Interviewer: The target is Maker669 from Drosophila busckii, with the sequence: MNHKKRGVALIFSHKTFESSLKLDSRPTADVDRQNLHRALEQLNFKVKPFNDLSYNSIRKQIKAVATADHTDNDCILIAILTHGTNQCLYARDTTYKLDSIWQEFTSDKCPSLANKPKLFIIEAERGNRRDAGVQLRPSRSIETDSDSNSSYTLPINADFLFAYSTMQDYVSYSDSVTGSWFIQSLCAELETKGKSMDILRIMTYVTQRVAIFETYDDQQ

The starting minibinder is: GLFMEFARKIKELMKKHPDKVDKLKAELGEPYKTKIGGVELEIKYSKQFKKLKLNKGPSDKKLSEEQKEKAFDEIYDFIKDILENR

Computed backbone of the complex, before any changes:
Amino acid sequence: MNHKKRGVALIFSHKTFESSLKLDSRPTADVDRQNLHRALEQLNFKVKPFNDLSYNSIRKQIKAVATADHTDNDCILIAILTHGTNQCLYARDTTYKLDSIWQEFTSDKCPSLANKPKLFIIEAERGNRRDAGVQLRPSRSIETDSDSNSSYTLPINADFLFAYSTMQDYVSYSDSVTGSWFIQSLCAELETKGKSMDILRIMTYVTQRVAIFETYDDQQ
Amino acid sequence: GLFMEFARKIKELMKKHPDKVDKLKAELGEPYKTKIGGVELEIKYSKQFKKLKLNKGPSDKKLSEEQKEKAFDEIYDFIKDILENR
Repeated sequence: MNHKKRGVALIFSHKTFESSLKLDSRPTADVDRQNLHRALEQLNFKVKPFNDLSYNSIRKQIKAVATADHTDNDCILIAILTHGTNQCLYARDTTYKLDSIWQEFTSDKCPSLANKPKLFIIEAERGNRRDAGVQLRPSRSIETDSDSNSSYTLPINADFLFAYSTMQDYVSYSDSVTGSWFIQSLCAELETKGKSMDILRIMTYVTQRVAIFETYDDQQ
Repeated sequence: GLFMEFARKIKELMKKHPDKVDKLKAELGEPYKTKIGGVELEIKYSKQFKKLKLNKGPSDKKLSEEQKEKAFDEIYDFIKDILENR
């Protein structure tokens, strides 16, 4: 990545939800958001944090950034820190699918990010069934990914990269003072590697660490 | 790390005893609590998210790696007892 600016990073954090959703609050939300904000600023992102937005407000922020001019930016990063289900994420007021977010950044809708990485960090409950977006398939990329030690495959939309916390499907760990395990681990890697590697290589490395640390064989 | 190893051991233990998992969920409907080095840890089952939640309580005390391992081993043994001996 060799553009003038790193790019924008949006953080959508949810701590509390409308009572009709019957969801527990997320006591780690503020610490996780603050830690991720700091780590991304050290990587030269312009970070925009949002707390407890409704779905319509999330969509408004996504559409605003998708219609902006990213010609001078290396990439964009979207972090979503919330509760989730098998196929959905929670806003303050309702559920939504990750597709409604990443689809605003396709080349026809956001041409100034065409062929640039669109990076997603998802801390939410999802189960073991599948990704809500583009799948990473490691078996096809070994021969095409000779410049890195990554085990993941490039998806059909090669510009989209997703880092998930799916390895917490059986047990999660939180510390009320230091945050969730996934965000703490991710931030440590970003802060350690961000001084010596470009962002795409860092995200590849983080994906390997997430798979090494939290991937469990689902033999159910 | 220690948490990842603990989580793997729990997953394997539950896979060995699929017919006892509902019993485990019922037993951990109320949190199992333990205290080490003056710090409380608890594990419970969340029906809403269909997972076990391990929480370290608020404390400015830091647990050593040995203390963390002892706490995780205690919680593992409690879960193993439910799945194998009850």

Designer: All the structures and binding effects here are predicted by computer, not measured in a laboratory.

Interviewer: Does K51->R give the binder better affinity than the starting design, our first baseline?

Designer: No, predicted affinity is about equal. The binder's K51, in its third strand, hydrogen bonds to the backbone of target Q168. Arginine bonds to the backbone of target R126 instead and rests against E125. One polar contact seems to replace another, and the baseline stays.

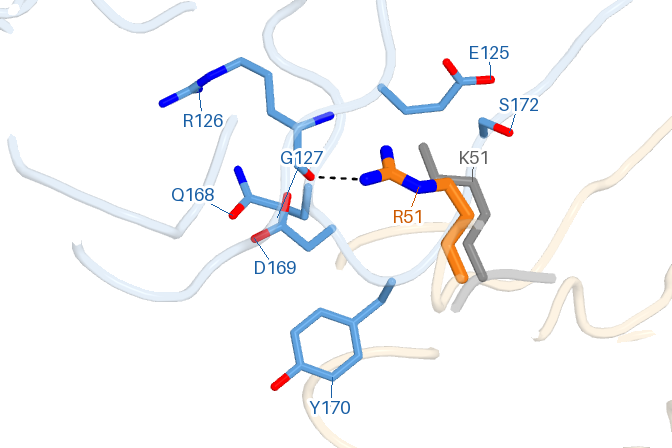
K51->R near target E125, R126 and Q168, with the old side chain gray, the new one orange and target residues blue. These views use one predicted model apiece and draw its polar contacts as dashes; the text goes by what most predictions agree on, which may be fewer bonds.

Interviewer: Do M4->L and K61->F together give the target a stronger partner?

Designer: Yes, a stronger one is predicted, and this becomes the baseline. In the binder's first helix, M4 lies against target F213, whereas leucine meets W181, a good match for a compact hydrophobic side chain. Binder loop position 61 has no steady target contact as either residue. The mutations come together, so neither can take the credit alone.

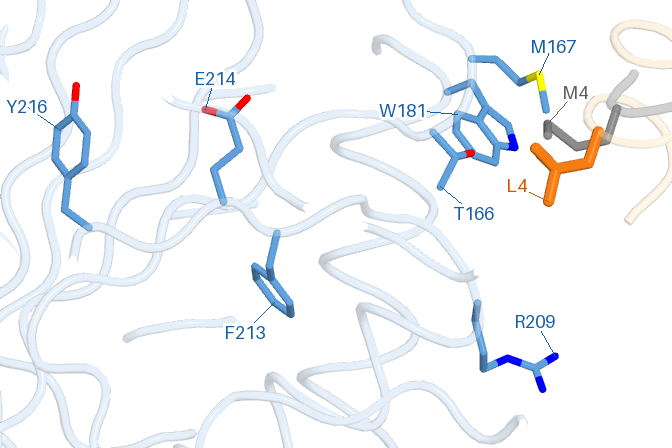
M4->L with target M167, W181 and F213.

Interviewer: Does K51->N weaken binding?

Designer: No, modelled binding looks unaffected, so we keep lysine. Asparagine preserves the hydrogen bond to the target's Q168 backbone but loses the packing against that residue, while binder I10 picks up target V171. Apparently position 51 can do without length or positive charge.

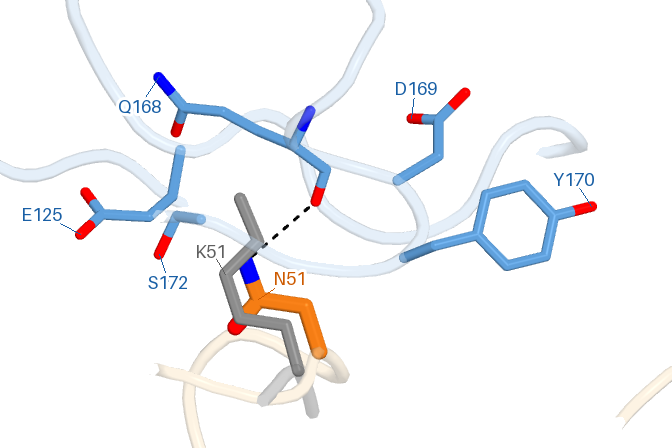
K51->N with target E125, Q168 and D169.

Interviewer: What does L54->T do to binding?

Designer: It sharply weakens predicted binding and is dropped. Binder L54, in the third strand, pairs its backbone with target S172 and S174 and lays its side chain on Y173. With threonine, no reliable bound arrangement emerges. Threonine could make the same backbone bonds, so I suspect it is too short and polar to replace leucine against that ring.

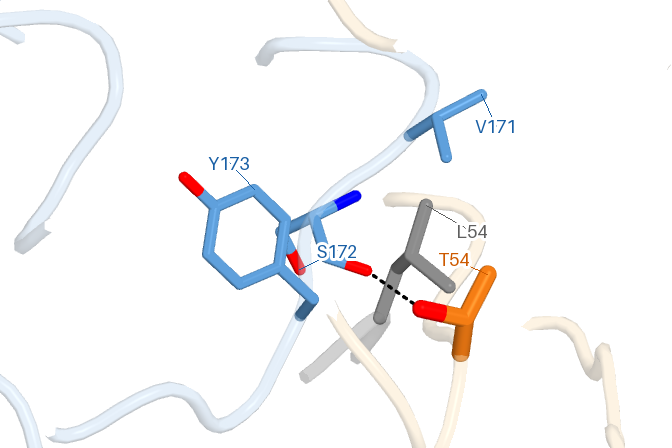
L54->T with target V171, S172 and Y173.

Interviewer: Is the F3->I variant a weaker or stronger partner?

Designer: Weaker, by prediction, so F3 stays. From the binder's first helix, its ring touches target V171, S172, Y173 and W181. Isoleucine keeps the aromatic neighbors and reaches M167, but lets go of V171 and S172. Binder I10 gains contact with V171, yet a broad, flat ring probably fills this patch better.

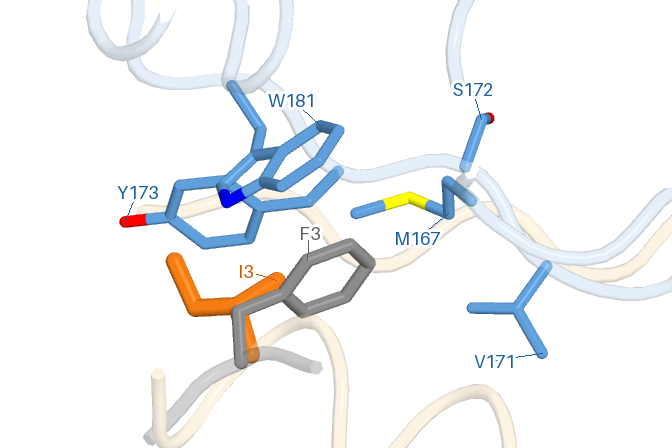
F3->I with target M167, V171, S172, Y173 and W181.

Interviewer: Does G57->S improve on the baseline's affinity?

Designer: No, computed affinity is far poorer, and glycine stays. G57, in the binder loop after the third strand, only grazes target D175 and S176, yet the serine variant has no dependable docked position. Such light contacts don't explain the loss. The loop may need a backbone bend that glycine makes most easily.

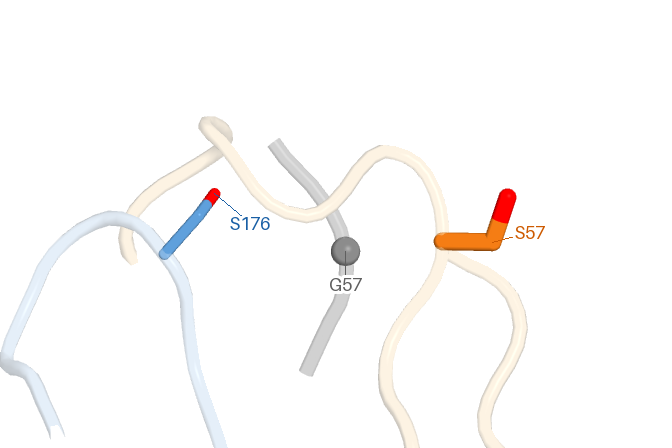
G57->S beside target S176.

Interviewer: Would F3->L with F49->I give the target a stronger partner?

Designer: No, a much weaker one is expected, and neither is kept. The variant has no convincing placement on the target. It gives up both the F3 ring and that of F49, a binder loop residue lying against target L23, H83 and E125. Smaller aliphatic side chains may underfill both sites, though I can't divide the blame.

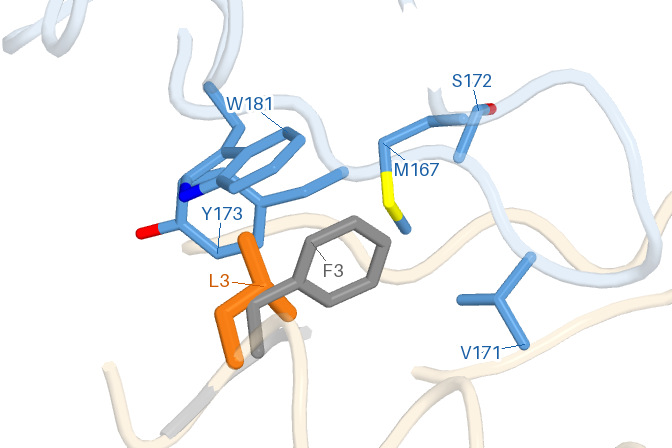
F3->L with target V171, S172, Y173 and W181.

Interviewer: Does K56->A weaken binding?

Designer: No, it is predicted to strengthen it, giving a new baseline. Binder K56, in the third strand, forms a salt bridge with target D175. Alanine loses that but still touches D175 and keeps the backbone bonds to S174 and S176. The binder's S59 also gains a backbone hydrogen bond to target S176. Exposed salt bridges often contribute little, and a small side chain may let the next loop settle closer.

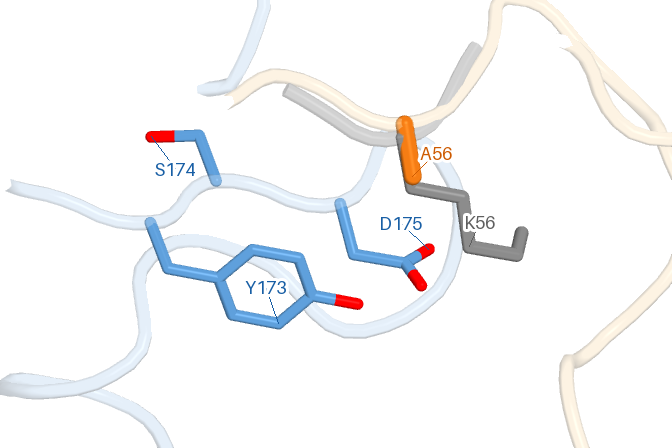
K56->A with target Y173, S174 and D175.

Interviewer: What do F3->Y and M14->Y do to binding?

Designer: They greatly weaken it in the prediction, so both are discarded. Binder Y3 still meets target S172, Y173 and W181, adds Q168, and swaps packing on V171 for a hydrogen bond to its backbone. Position 14, in the same helix, touches target Y170 before and after. Elsewhere, binder F6 reaches target V171 and binder N55 bonds to target S174, but the S59 bond disappears. A hydroxyl in a hydrophobic patch or extra bulk at 14 could be responsible; this round can't separate them.

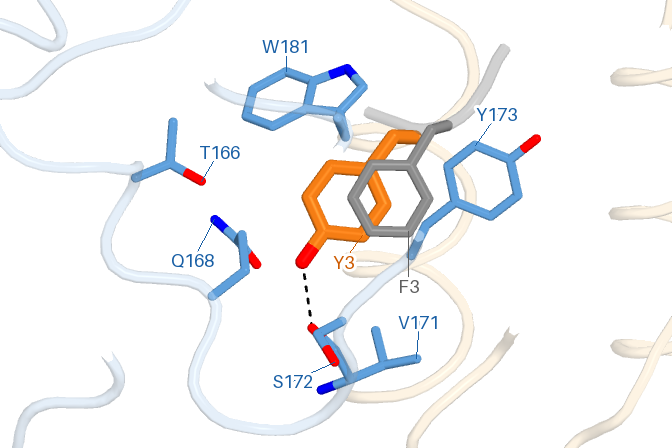
F3->Y with target Q168, V171, S172, Y173 and W181.

Interviewer: Is the Q48->K variant a weaker or stronger partner?

Designer: Weaker, the modelling suggests, so glutamine remains. From a binder loop, Q48 hydrogen bonds to the backbone of target K22, whereas lysine just leans on L23. Binder L4 also loses target M167, and binder K51 loses its bond to target Q168. The neutral amide seems to help hold this end of the interface in place.

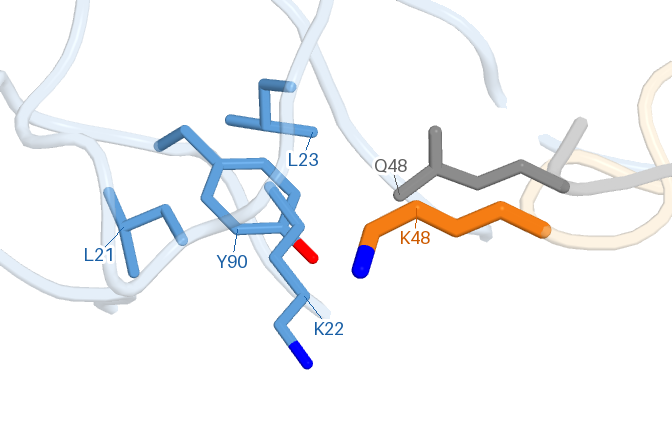
Q48->K with target K22 and L23.

Interviewer: Does L52->A offer better affinity than the baseline?

Designer: No, predicted affinity is far poorer, and it is set aside. Binder L52, in the third strand, pairs its backbone with target Y170 and S172 and covers V171 with its side chain. The alanine variant can't be placed with confidence. A methyl group probably leaves too little hydrophobic surface to support the pairing.

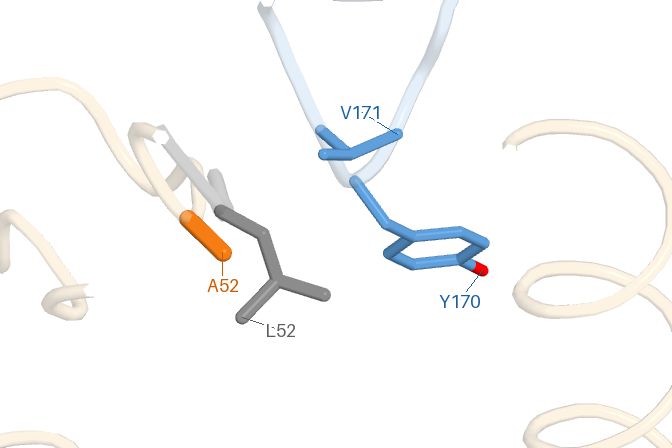
L52->A with target Y170 and V171.

Interviewer: Do A56->Q and F72->W give the target a stronger partner?

Designer: No, a far weaker one is predicted, with no reliable binding arrangement, so the baseline holds. Binder A56 sits against target D175, and F72, in the binder's third helix, against target Y173. Both replacements are larger, which suggests crowding. Still, the long lysine docks at 56 in earlier designs, so size there isn't a sufficient explanation.

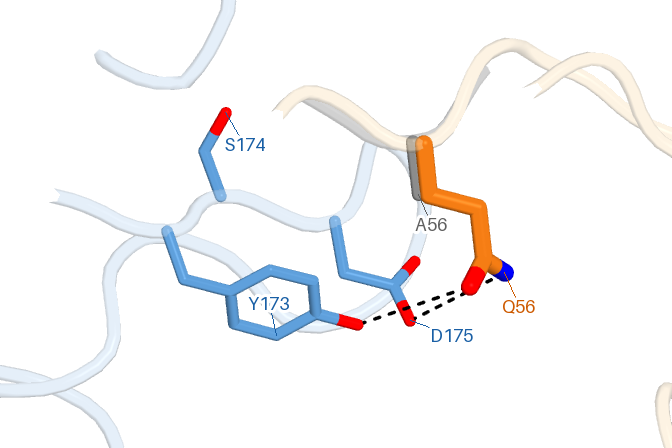
A56->Q with target Y173, S174 and D175.

Interviewer: Do L54->W and A56->H weaken binding?

Designer: Yes, severely in the prediction, and neither is retained. Both binder positions normally pair with the target's backbone, between them spanning S172, S174 and S176, and the variant finds no credible fit. Bulky rings beside target Y173 and D175 might force the strands apart, but either mutation could be the cause.

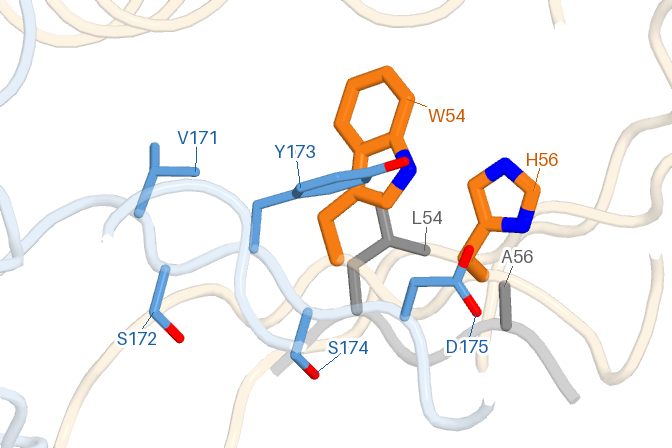
L54->W and A56->H with target S172, Y173, S174 and D175.

Interviewer: What does L52->Y do to binding?

Designer: It strengthens predicted binding and becomes the baseline. Like leucine, the binder's tyrosine keeps the backbone bonds to target Y170 and S172 and rests on V171. The partners are unchanged, so they don't explain the gain. Given the alanine result, I infer that a larger side chain covers V171 better, and tyrosine also suits strands well.

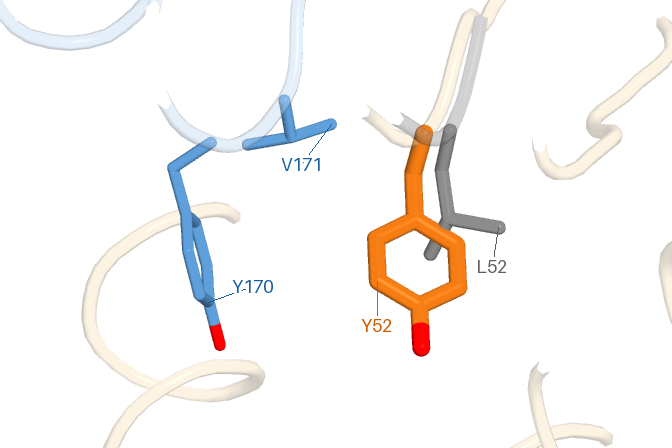
L52->Y with target Y170 and V171.

Interviewer: Is the K51->L variant a weaker or stronger partner?

Designer: Much weaker, as modelled, so lysine stays. Binder K51 now touches target E125, Q168 and D169 and bonds to the Q168 backbone. Leucine touches E125 and T166 but can't make that bond. The binder's K25 and K50 find target D169, and K50 also meets Q168, while L4 and Q48 lose their contacts with target M167 and K22. Since arginine and asparagine are tolerated, this spot seems to need a hydrogen bond donor.

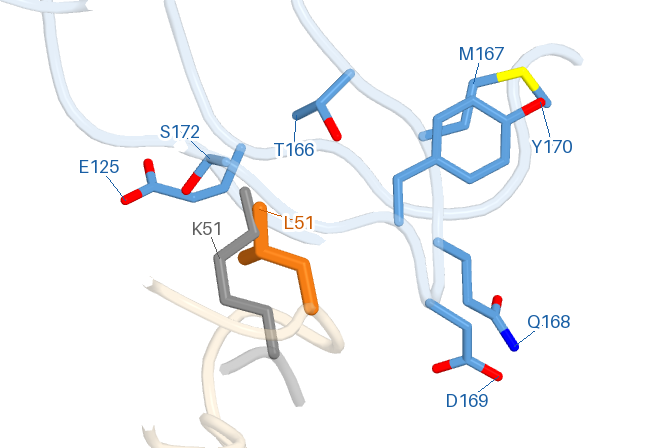
K51->L with target E125, T166, Q168 and D169.

Interviewer: Does P58->T bring better affinity than the baseline?

Designer: No, computed affinity is far poorer, so proline is kept. Either residue at this binder loop position only brushes target S176. The backbone bond to S176 shifts from binder S59 to G57, and binder Q48 loses its bond to target K22. Proline's rigidity may hold the loop in a useful shape.

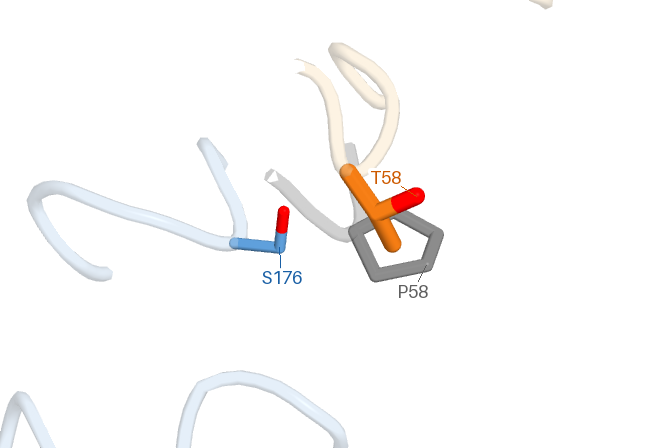
P58->T beside target S176.

Interviewer: Which design comes out best overall?

Designer: The one carrying M4->L, L52->Y, K56->A and K61->F. It has a confidently modelled interface and is predicted to bind far better than the start: GLFLEFARKIKELMKKHPDKVDKLKAELGEPYKTKIGGVELEIKYSKQFKKYKLNAGPSDFKLSEEQKEKAFDEIYDFIKDILENR

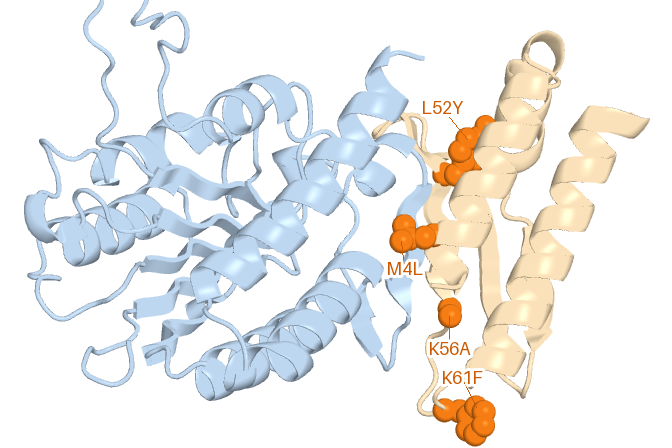
The final complex, with the target pale blue, the binder pale orange and side chains that differ from the start as orange spheres.

Interviewer: So what does this target want from a binder?

Designer: The predictions favor a strand whose positions 52, 54 and 56 pair with the target's backbone from Y170 to S176. They prefer tyrosine at 52 over target V171, leucine at 54 against Y173, and alanine at 56, even at the cost of a salt bridge. The binder's F3 suits the patch around target V171, Y173 and W181. The best design also has L4 on target M167 and W181, F49 by H83, and F72 on Y173, though none of these is tested alone.

On the polar side, they favor glutamine at binder position 48 and a hydrogen bond donor at 51, each reaching the target's backbone. They argue against shrinking the side chains at 3, 52 or 54, making 51 hydrophobic, adding bulk at 54 and 56 together, or replacing G57 and P58, which seem to shape the loop while hardly touching the target.